Side-chain replacements in a nanobody against the YorD domain-containing protein of Bacillus phage SP-beta

A site that mixes acidic side chains, aromatic rings and exposed backbone poses a chemical problem: a binder must cover its oily patches while compensating the polar groups it strips of water. Here a nanobody faced such a surface on the YorD domain-containing protein of bacteriophage SP-beta. Structures and outcomes alike were computed, so every effect on binding is a prediction that no measurement has tested.

Target sequence: MHVLFYDENYKYAGEDDIEINIEEGEKLPPNSTTTPIPSGLYVPKYDPEKDEWIESATKEYIESVTPPDPEPNPTELLKKQNALLSLQIAKLQADVSALKGGGAS

Starting nanobody: QVQLVESGGGSVQAGGSLRLSCAASGNTDILRYVGWFRQGPGKEREGVASISTRFGFTYYTDSVKGRFTISQDNAKNTIYLQMNSLKPEDTAMYFCAGAPFYPPNRNDPGEYLYWGRGTQVTVSS

Modelled complex:
């Protein structure tokens, strides 16, 4: 049977598959439960009166371990920069041509 | 905050072996589970194996049980996947992934937040 352990503060402390015969009067190990941990708990804490696992992590901790939104690829940033520079070069070339033509008149 | 880098991929003949490595860096103490996932051509990404980094409990998808072994070396912050008796159907891009919480389905890629870029494994018949 699959068993989950908790420490002296009821925090999740491990799990194991053990052979135990409850029908013959064998008992679960101390500080253990068969209740599974639900999805998404960062710091699971067992509540023995409700027989459930609850979240005990702070919002600050959860935010600190959540990855940030993806940043733009550095190559894509360089490509955008090159495109902008190319547009500036084209504009400067057009301006220079206009000055030469105006000056020749 | 956590970077995962896979290595050890390559080409082998059917029946051969490869050992993949997933090197973790950054704030690695936040990881609770590390898993290996794979994606074959035209297929969805699927779970292969996972390990609880604090307690060592392991999970395997049925198609790799007895052939693949996941393990960890905490001194090197590295998770290994030893792949033995490789078959052509094991050909895929293999990804290392990490979760800072306890996923209910250890083999579901949607339960993992940190991902490596992958390493290619090709098994020829």
């Amino acid at each position: 049977m699959h068993v989950l352990f908790y420490d002296e503060n009821y925090k999740y402390a491990g799990e194991d598959d053990i052979e135990i015969n409850i029908e013959e009067g064998e008992k679960l190990p101390p500080n253990s439960t068969t209740t599974p941990i639900p999805s998404g708990l960062y710091v699971p804490k067992y509540d023995p009166e409700k027989d459930e696992w609850i979240e005990s992590a702070t919002k600050e901790y959860i935010e600190s371990v959540t990855p940030p939104d993806p940043e733009p690829n550095p190559t894509e940033l360089l490509k955008k920069q090159n495109a902008l520079l190319s547009l500036q070069i084209a504009k400067l070339q057009a301006d220079v041509s206009a000055l030469k033509g105006g000056g020749a008149s | 905050q956590v970077q995962l880098v896979e290595s050890g991929g390559g080409s082998v003949q059917a029946g051969g072996s490869l050992r993949l490595s997933c090197a973790a860096s950054g704030n690695t103490d936040i990881l609770r589970y590390v898993g290996w996932f794979r994606q074959g051509p035209g297929k969805e990404r699927e779970g292969v194996a996972s390990i609880s980094t604090r307690f060592g409990f392991t999970y395997y998808t049925d198609s790799v049980k007895g052939r693949f072994t996941i393990s960890q070396d905490n001194a090197k912050n590295t998770i290994y996947l030893q792949m033995n008796s490789l078959k052509p159907e094991d050909t895929a891009m293999y990804f290392c992934a990490g979760a800072p919480f306890y996923p209910p389905n250890r083999n579901d890629p949607g339960e993992y937040l940190y991902w490596g870029r992958g390493t290619q494994v090709t098994v020829s018949s």

Residues are numbered sequentially along each chain, without an antibody numbering scheme. The starting nanobody had no reliably modelled position on the target and served as the first running best.

The first variant combined R32->N in CDR1 with Y102->D and Y114->F in CDR3 and, all told, was predicted to bind more weakly. It lost a positive charge, an aromatic ring and a hydroxyl while gaining an acid. With no trustworthy pose before or after, contacts could not say which mattered.

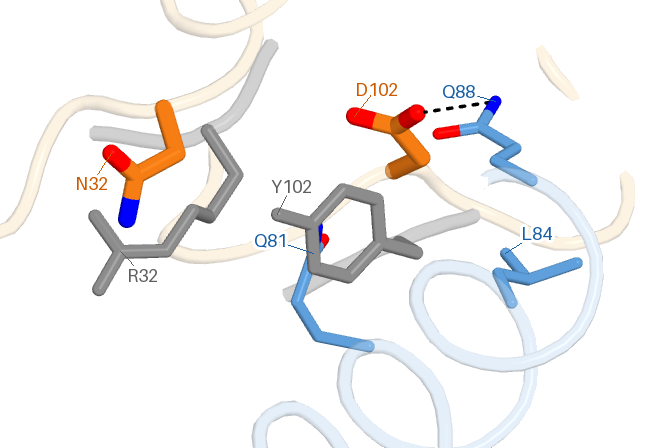
Binder Y102->D and R32->N with target Q81, L84 and Q88, the old binder laid onto the new pose; old side chains are gray, new ones orange and target residues blue. In every panel, a dashed line is a polar contact in that particular model; the text goes by what most predictions agree on, which may be fewer bonds.

F55->Y in CDR2 looked like a wash in the prediction. It added only a hydroxyl to the ring, and the binder's placement remained uncertain.

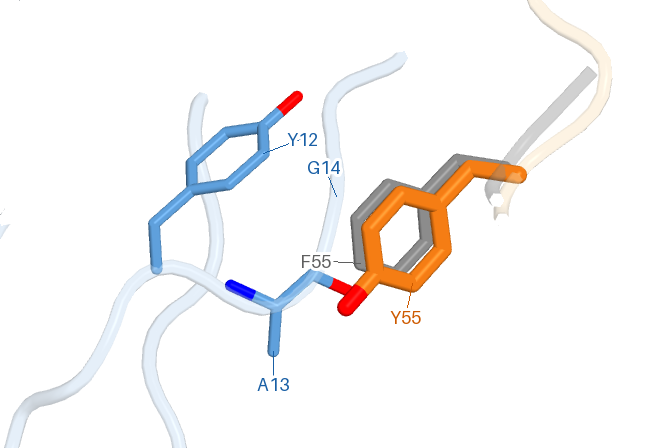
Binder F55->Y with target Y12, A13 and G14.

Under P104->R and Y114->F, both in CDR3, predicted binding was roughly preserved. Trading a rigid proline for a flexible cation while removing a hydroxyl produced no dependable pose, and neither replacement was kept.

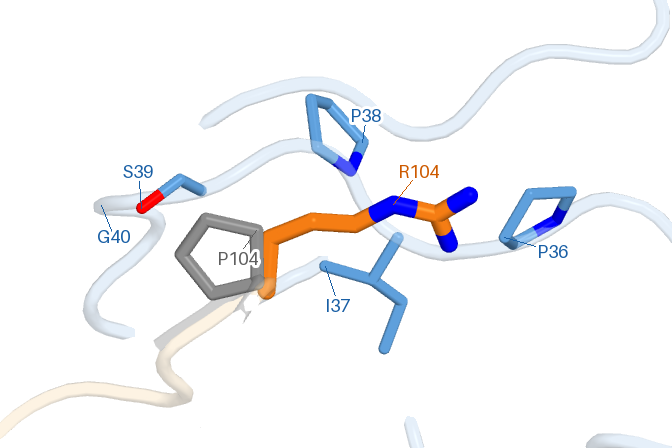
Binder P104->R with target P36, I37, P38, S39 and G40.

The binder was next altered by F57->W in CDR2 and Y102->Q in CDR3, and its modelled grip loosened. One ring grew while another gave way to an amide, but there were no reliable contacts to separate their effects.

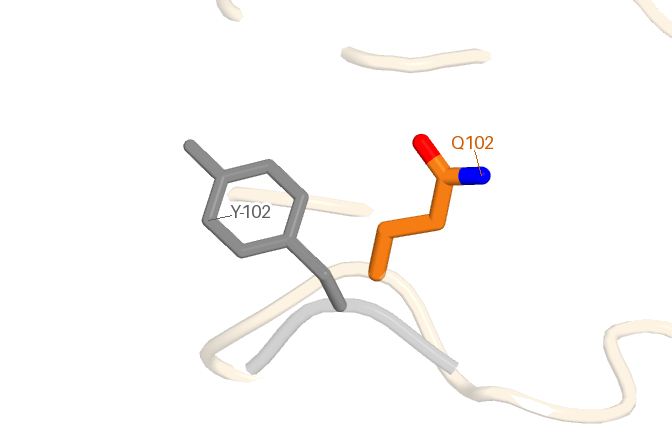
Binder Y102->Q, the old binder laid onto the new pose, with no target residue near enough to draw.

F55->Y in CDR2, with P104->S and L113->I in CDR3, left computed binding about as it was. Serine can loosen a loop and isoleucine shifts a branch point, but the pose stayed unresolved.

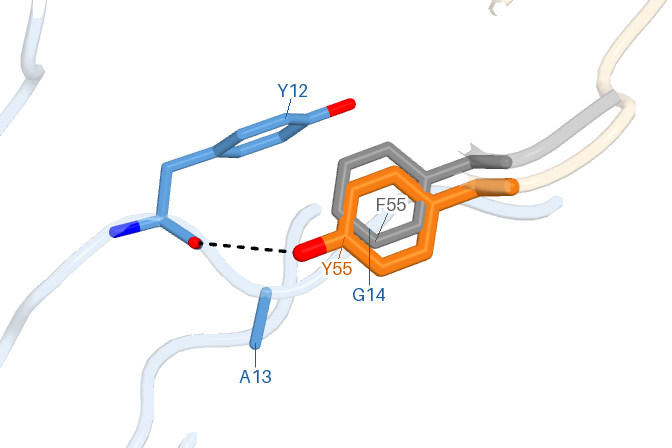
Binder F55->Y with target Y12, A13 and G14.

The F57->Y variant was predicted to bind no differently overall. Its hydroxyl offered CDR2 a new hydrogen-bonding group, yet no convincing complex emerged, and the start remained the running best.

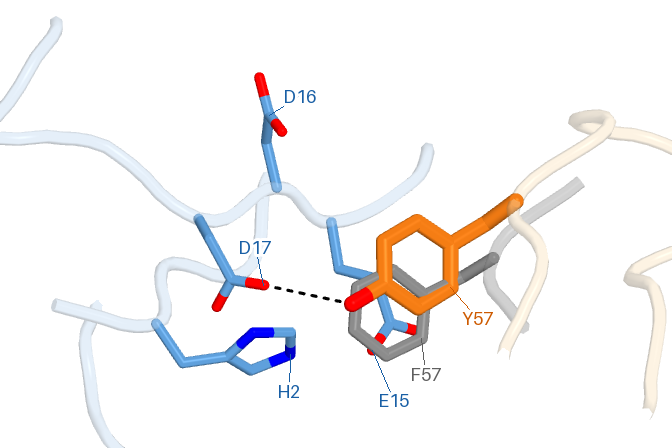
Binder F57->Y with target H2, E15, D16 and D17.

F101->W in CDR3 looked neutral in the model. The larger ring brought no apparent benefit, although without a settled pose this said little about the room around it.

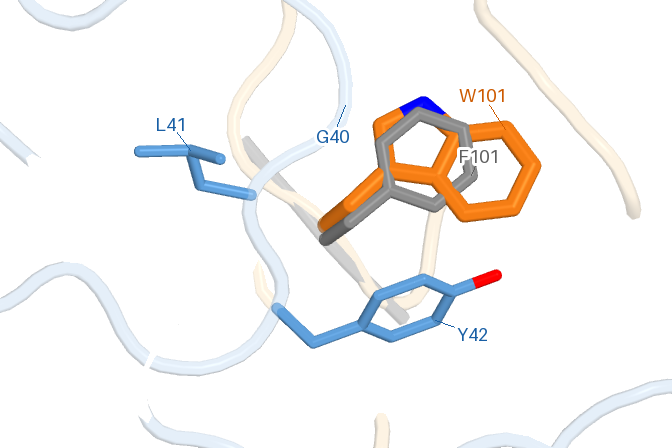
Binder F101->W with target G40, L41 and Y42.

With F55->Y and Y102->V together, predicted binding was impaired. The pose was again uncertain, but F55->Y alone had been neutral, so the likelier cause was exchanging the binder's broad, polar-tipped Y102 for a short, branched side chain.

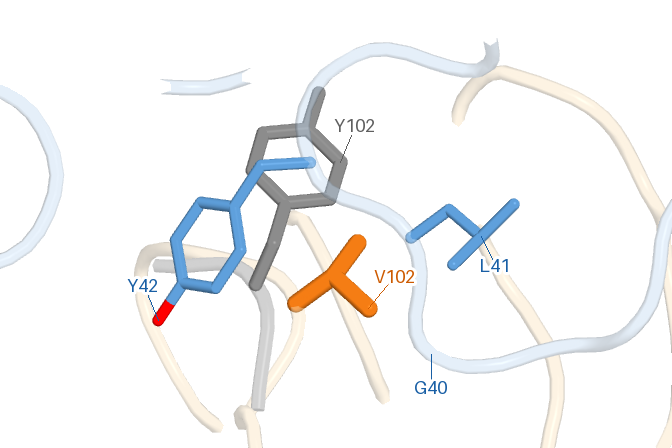
Binder Y102->V with target G40, L41 and Y42, the old binder laid onto the new pose.

Three CDR3 replacements, P100->Y, Y102->S and L113->R, loosened the computed grip. Serine kept a hydroxyl at position 102 without the ring that gave it reach. Its share of the loss was unclear, since the loop also lost a proline and gained a charge, and no credible contacts were available.

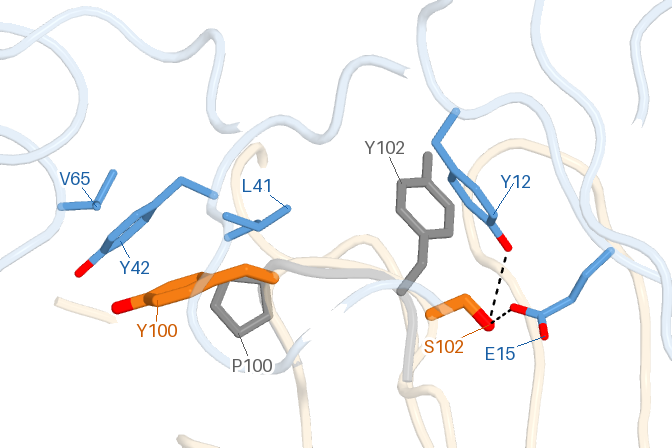
Binder Y102->S and P100->Y with target Y12, E15, L41, Y42 and V65, the old binder laid onto the new pose.

F57->L in CDR2 and Y102->A in CDR3 weakened predicted binding. Two aromatic rings were removed, and the pose remained in doubt. Every variant that had fallen behind so far lacked the binder's Y102, which suggested that it mattered, though it had never been replaced alone.

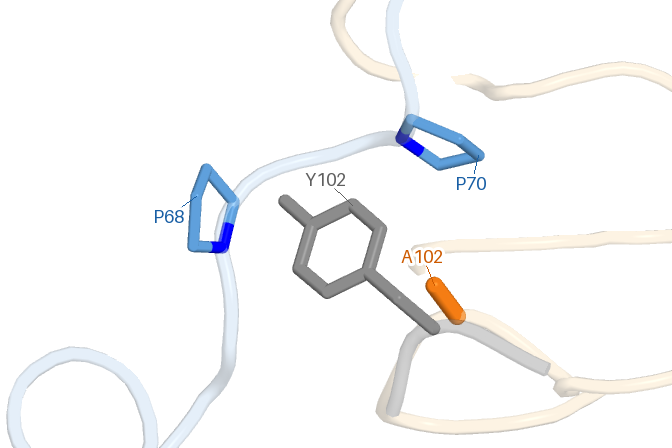
Binder Y102->A with target P68 and P70, the old binder laid onto the new pose.

The variant carrying F57->Y in CDR2 with P103->I and N107->D in CDR3 was predicted to bind far more strongly. It became the running best, and a well-defined pose appeared. The binder's Y57 lay against G14 and E15 on a target strand and hydrogen-bonded to the backbone of E15. The binder's I103 and D107 made no lasting contact with the target.

Yet F57->Y alone had changed little, so at least one CDR3 replacement was apparently needed, perhaps to reshape the loop. All three were carried forward.

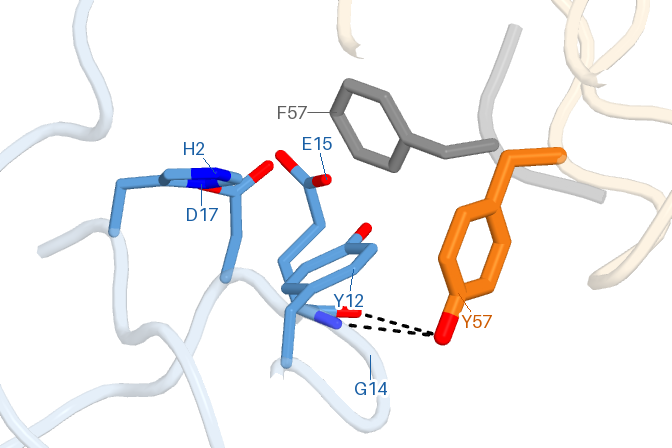
Binder F57->Y with target H2, Y12, G14, E15 and D17.

F55->W looked like a step backward in the prediction and was dropped. The binder's F55 had rested on the target's Y12, A13 and G14, whereas tryptophan touched only Y12 and A13. Alanine and glycine let a flat ring approach a strand closely, and the bulkier indole may have fitted that surface less well.

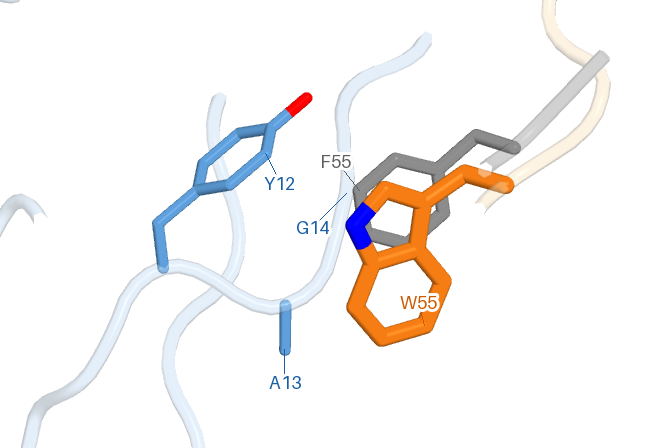
Binder F55->W with target Y12, A13 and G14.

Under Y102->R and Y114->K, predicted binding was severely impaired. The pose became unreliable again, and the running best stood. The binder's Y102 had packed against the target's Y12 and I37, hydrogen-bonded to E15, and paired its backbone with that of G40 and L41. The binder's Y114 had touched the target's P67 and hydrogen-bonded to the backbone of V65.

Arginine could in principle pair with the target's E15, but would imitate a ring poorly against its nonpolar neighbours. This variant alone could not establish which replacement did the damage.

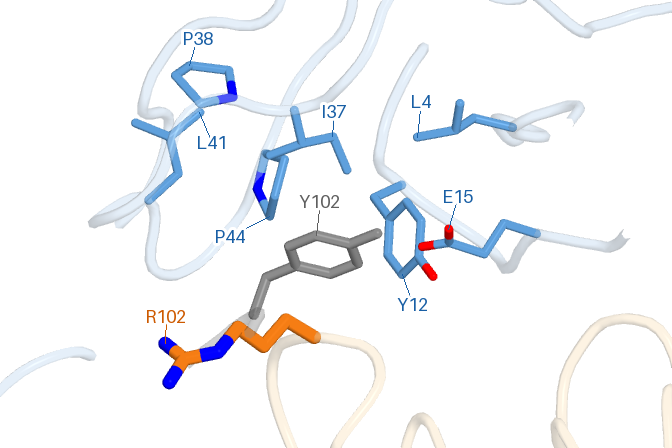
Binder Y102->R with target L4, Y12, E15, I37, P38, L41 and P44.

When the binder was altered by P100->G, its modelled grip loosened sharply, and the replacement was discarded. The binder's P100 had leaned on the target's Y42, while glycine left no dependable pose. Proline offers a nonpolar face to aromatic rings and restrains the backbone, so glycine probably cost both packing and CDR3 rigidity.

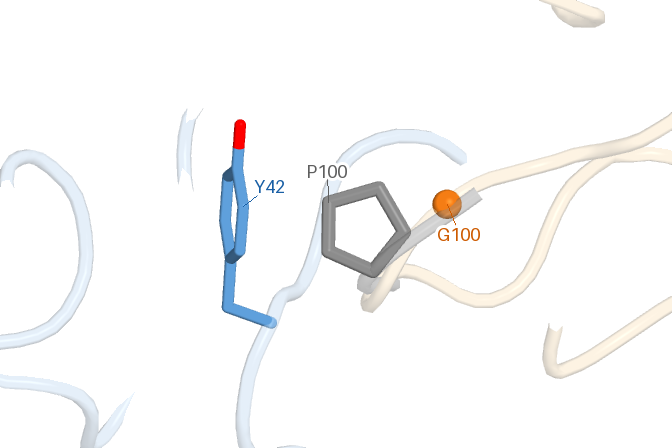
Binder P100->G with target Y42.

Y57->R in CDR2 and Y114->K in CDR3 strengthened predicted binding, giving a new running best. Like the tyrosine before it, the binder's R57 packed on the target's E15 and hydrogen-bonded to its backbone. It lost contact with G14 but formed salt bridges to D16 and D17. The binder's K114 still touched the target's P67 but lacked the hydrogen bond to V65.

Contacts also shifted elsewhere. The binder's D29 and R32 gained hydrogen bonds to Y61 on a target helix, and D29 settled against V65. The binder's I30 left the target's V65, and its Q1 left P67. Either replacement, or both, could have accounted for the gain.

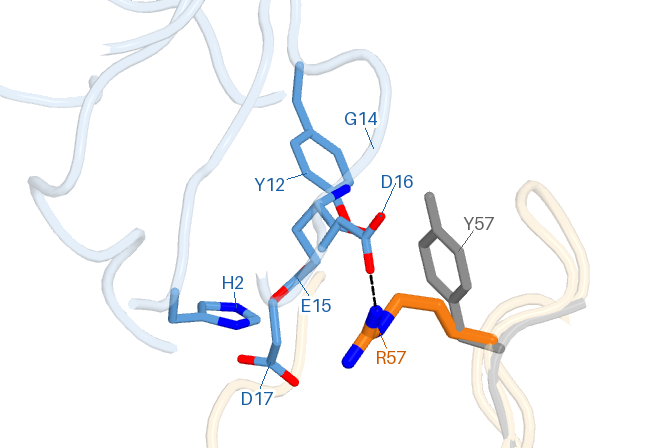
Binder Y57->R with target H2, Y12, G14, E15, D16 and D17.

The F101->K variant was predicted to bind more weakly and was not kept. Lysine touched the target's G40 and Y42 just as phenylalanine had, but the binder's D29 lost its contacts with Y61 and V65, and its R57 lost the bond to the E15 backbone. The binder's I30 returned to V65. A flexible, charged chain may have supported CDR3 less well than a ring, shifting the whole binder.

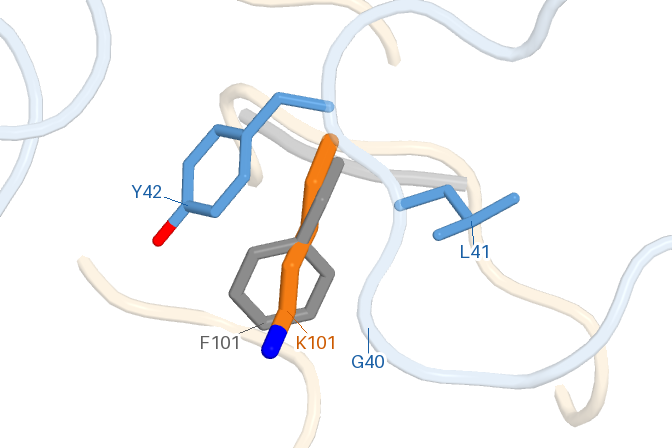
Binder F101->K with target G40, L41 and Y42.

R57->Y looked like an improvement in the model and became the running best. The salt bridges and backbone hydrogen bond of the binder's R57 were gone. Tyrosine instead spread across the target's H2, E15, D16 and D17 and hydrogen-bonded to D17, while the binder's R106 gained a salt bridge to E15. Broad packing with a polar tip apparently suited this acidic strand better than an opposite charge, perhaps because exposed salt bridges compete with water.

This design differed from the first well-posed variant only by Y114->K, which isolated that replacement as favorable, possibly through the shifted CDR1 contacts. It also pointed to Y102->R as the cause of the earlier collapse.

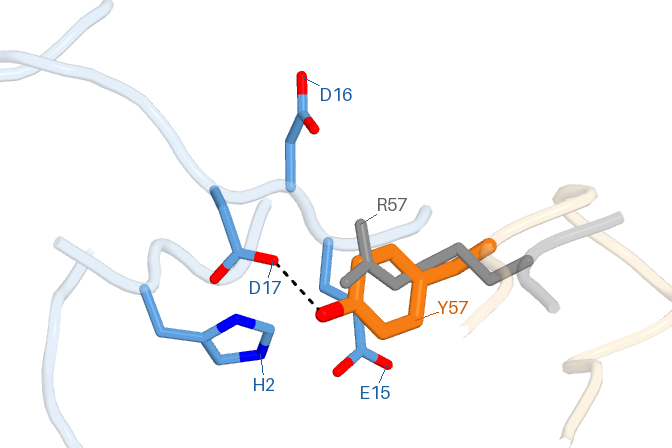
Binder R57->Y with target H2, E15, D16 and D17.

The best design overall carried F57->Y, P103->I, N107->D and Y114->K. It was predicted to bind far better than the start, with a confidently modelled interface.

Final nanobody: QVQLVESGGGSVQAGGSLRLSCAASGNTDILRYVGWFRQGPGKEREGVASISTRFGYTYYTDSVKGRFTISQDNAKNTIYLQMNSLKPEDTAMYFCAGAPFYIPNRDDPGEYLKWGRGTQVTVSS

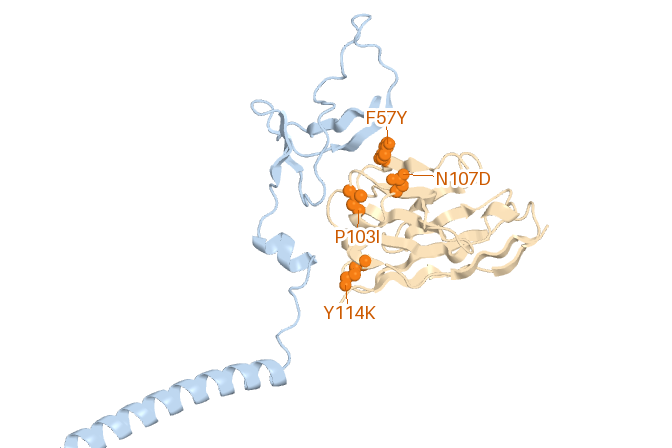
The whole final complex, with the target pale blue, the binder pale orange and side chains that differ from the start as orange spheres.

The predictions favored a binder that laid rings across this target's strand and neighbouring loop. In CDR3, they favored tyrosine at 102 to span the target's Y12, I37 and E15, with proline at 100 and an aromatic side chain at 101 against Y42. In CDR2, they favored phenylalanine at 55 over the target's Y12 to G14, and tyrosine at 57 over H2 and E15 to D17. Around this core, the binder's D29 and R32 bonded to the target's Y61, P104 rested on P38 and S39, E111 bonded to S39, and R106 paired with E15.

Lysine was preferred to tyrosine at binder position 114, and I103 and D107 were worth keeping together despite making no steady contact. The predictions argued against tryptophan at 55, glycine at 100, lysine at 101 and any tested departure from tyrosine at 102. Even beside the target's run of acids, they preferred tyrosine to arginine at 57.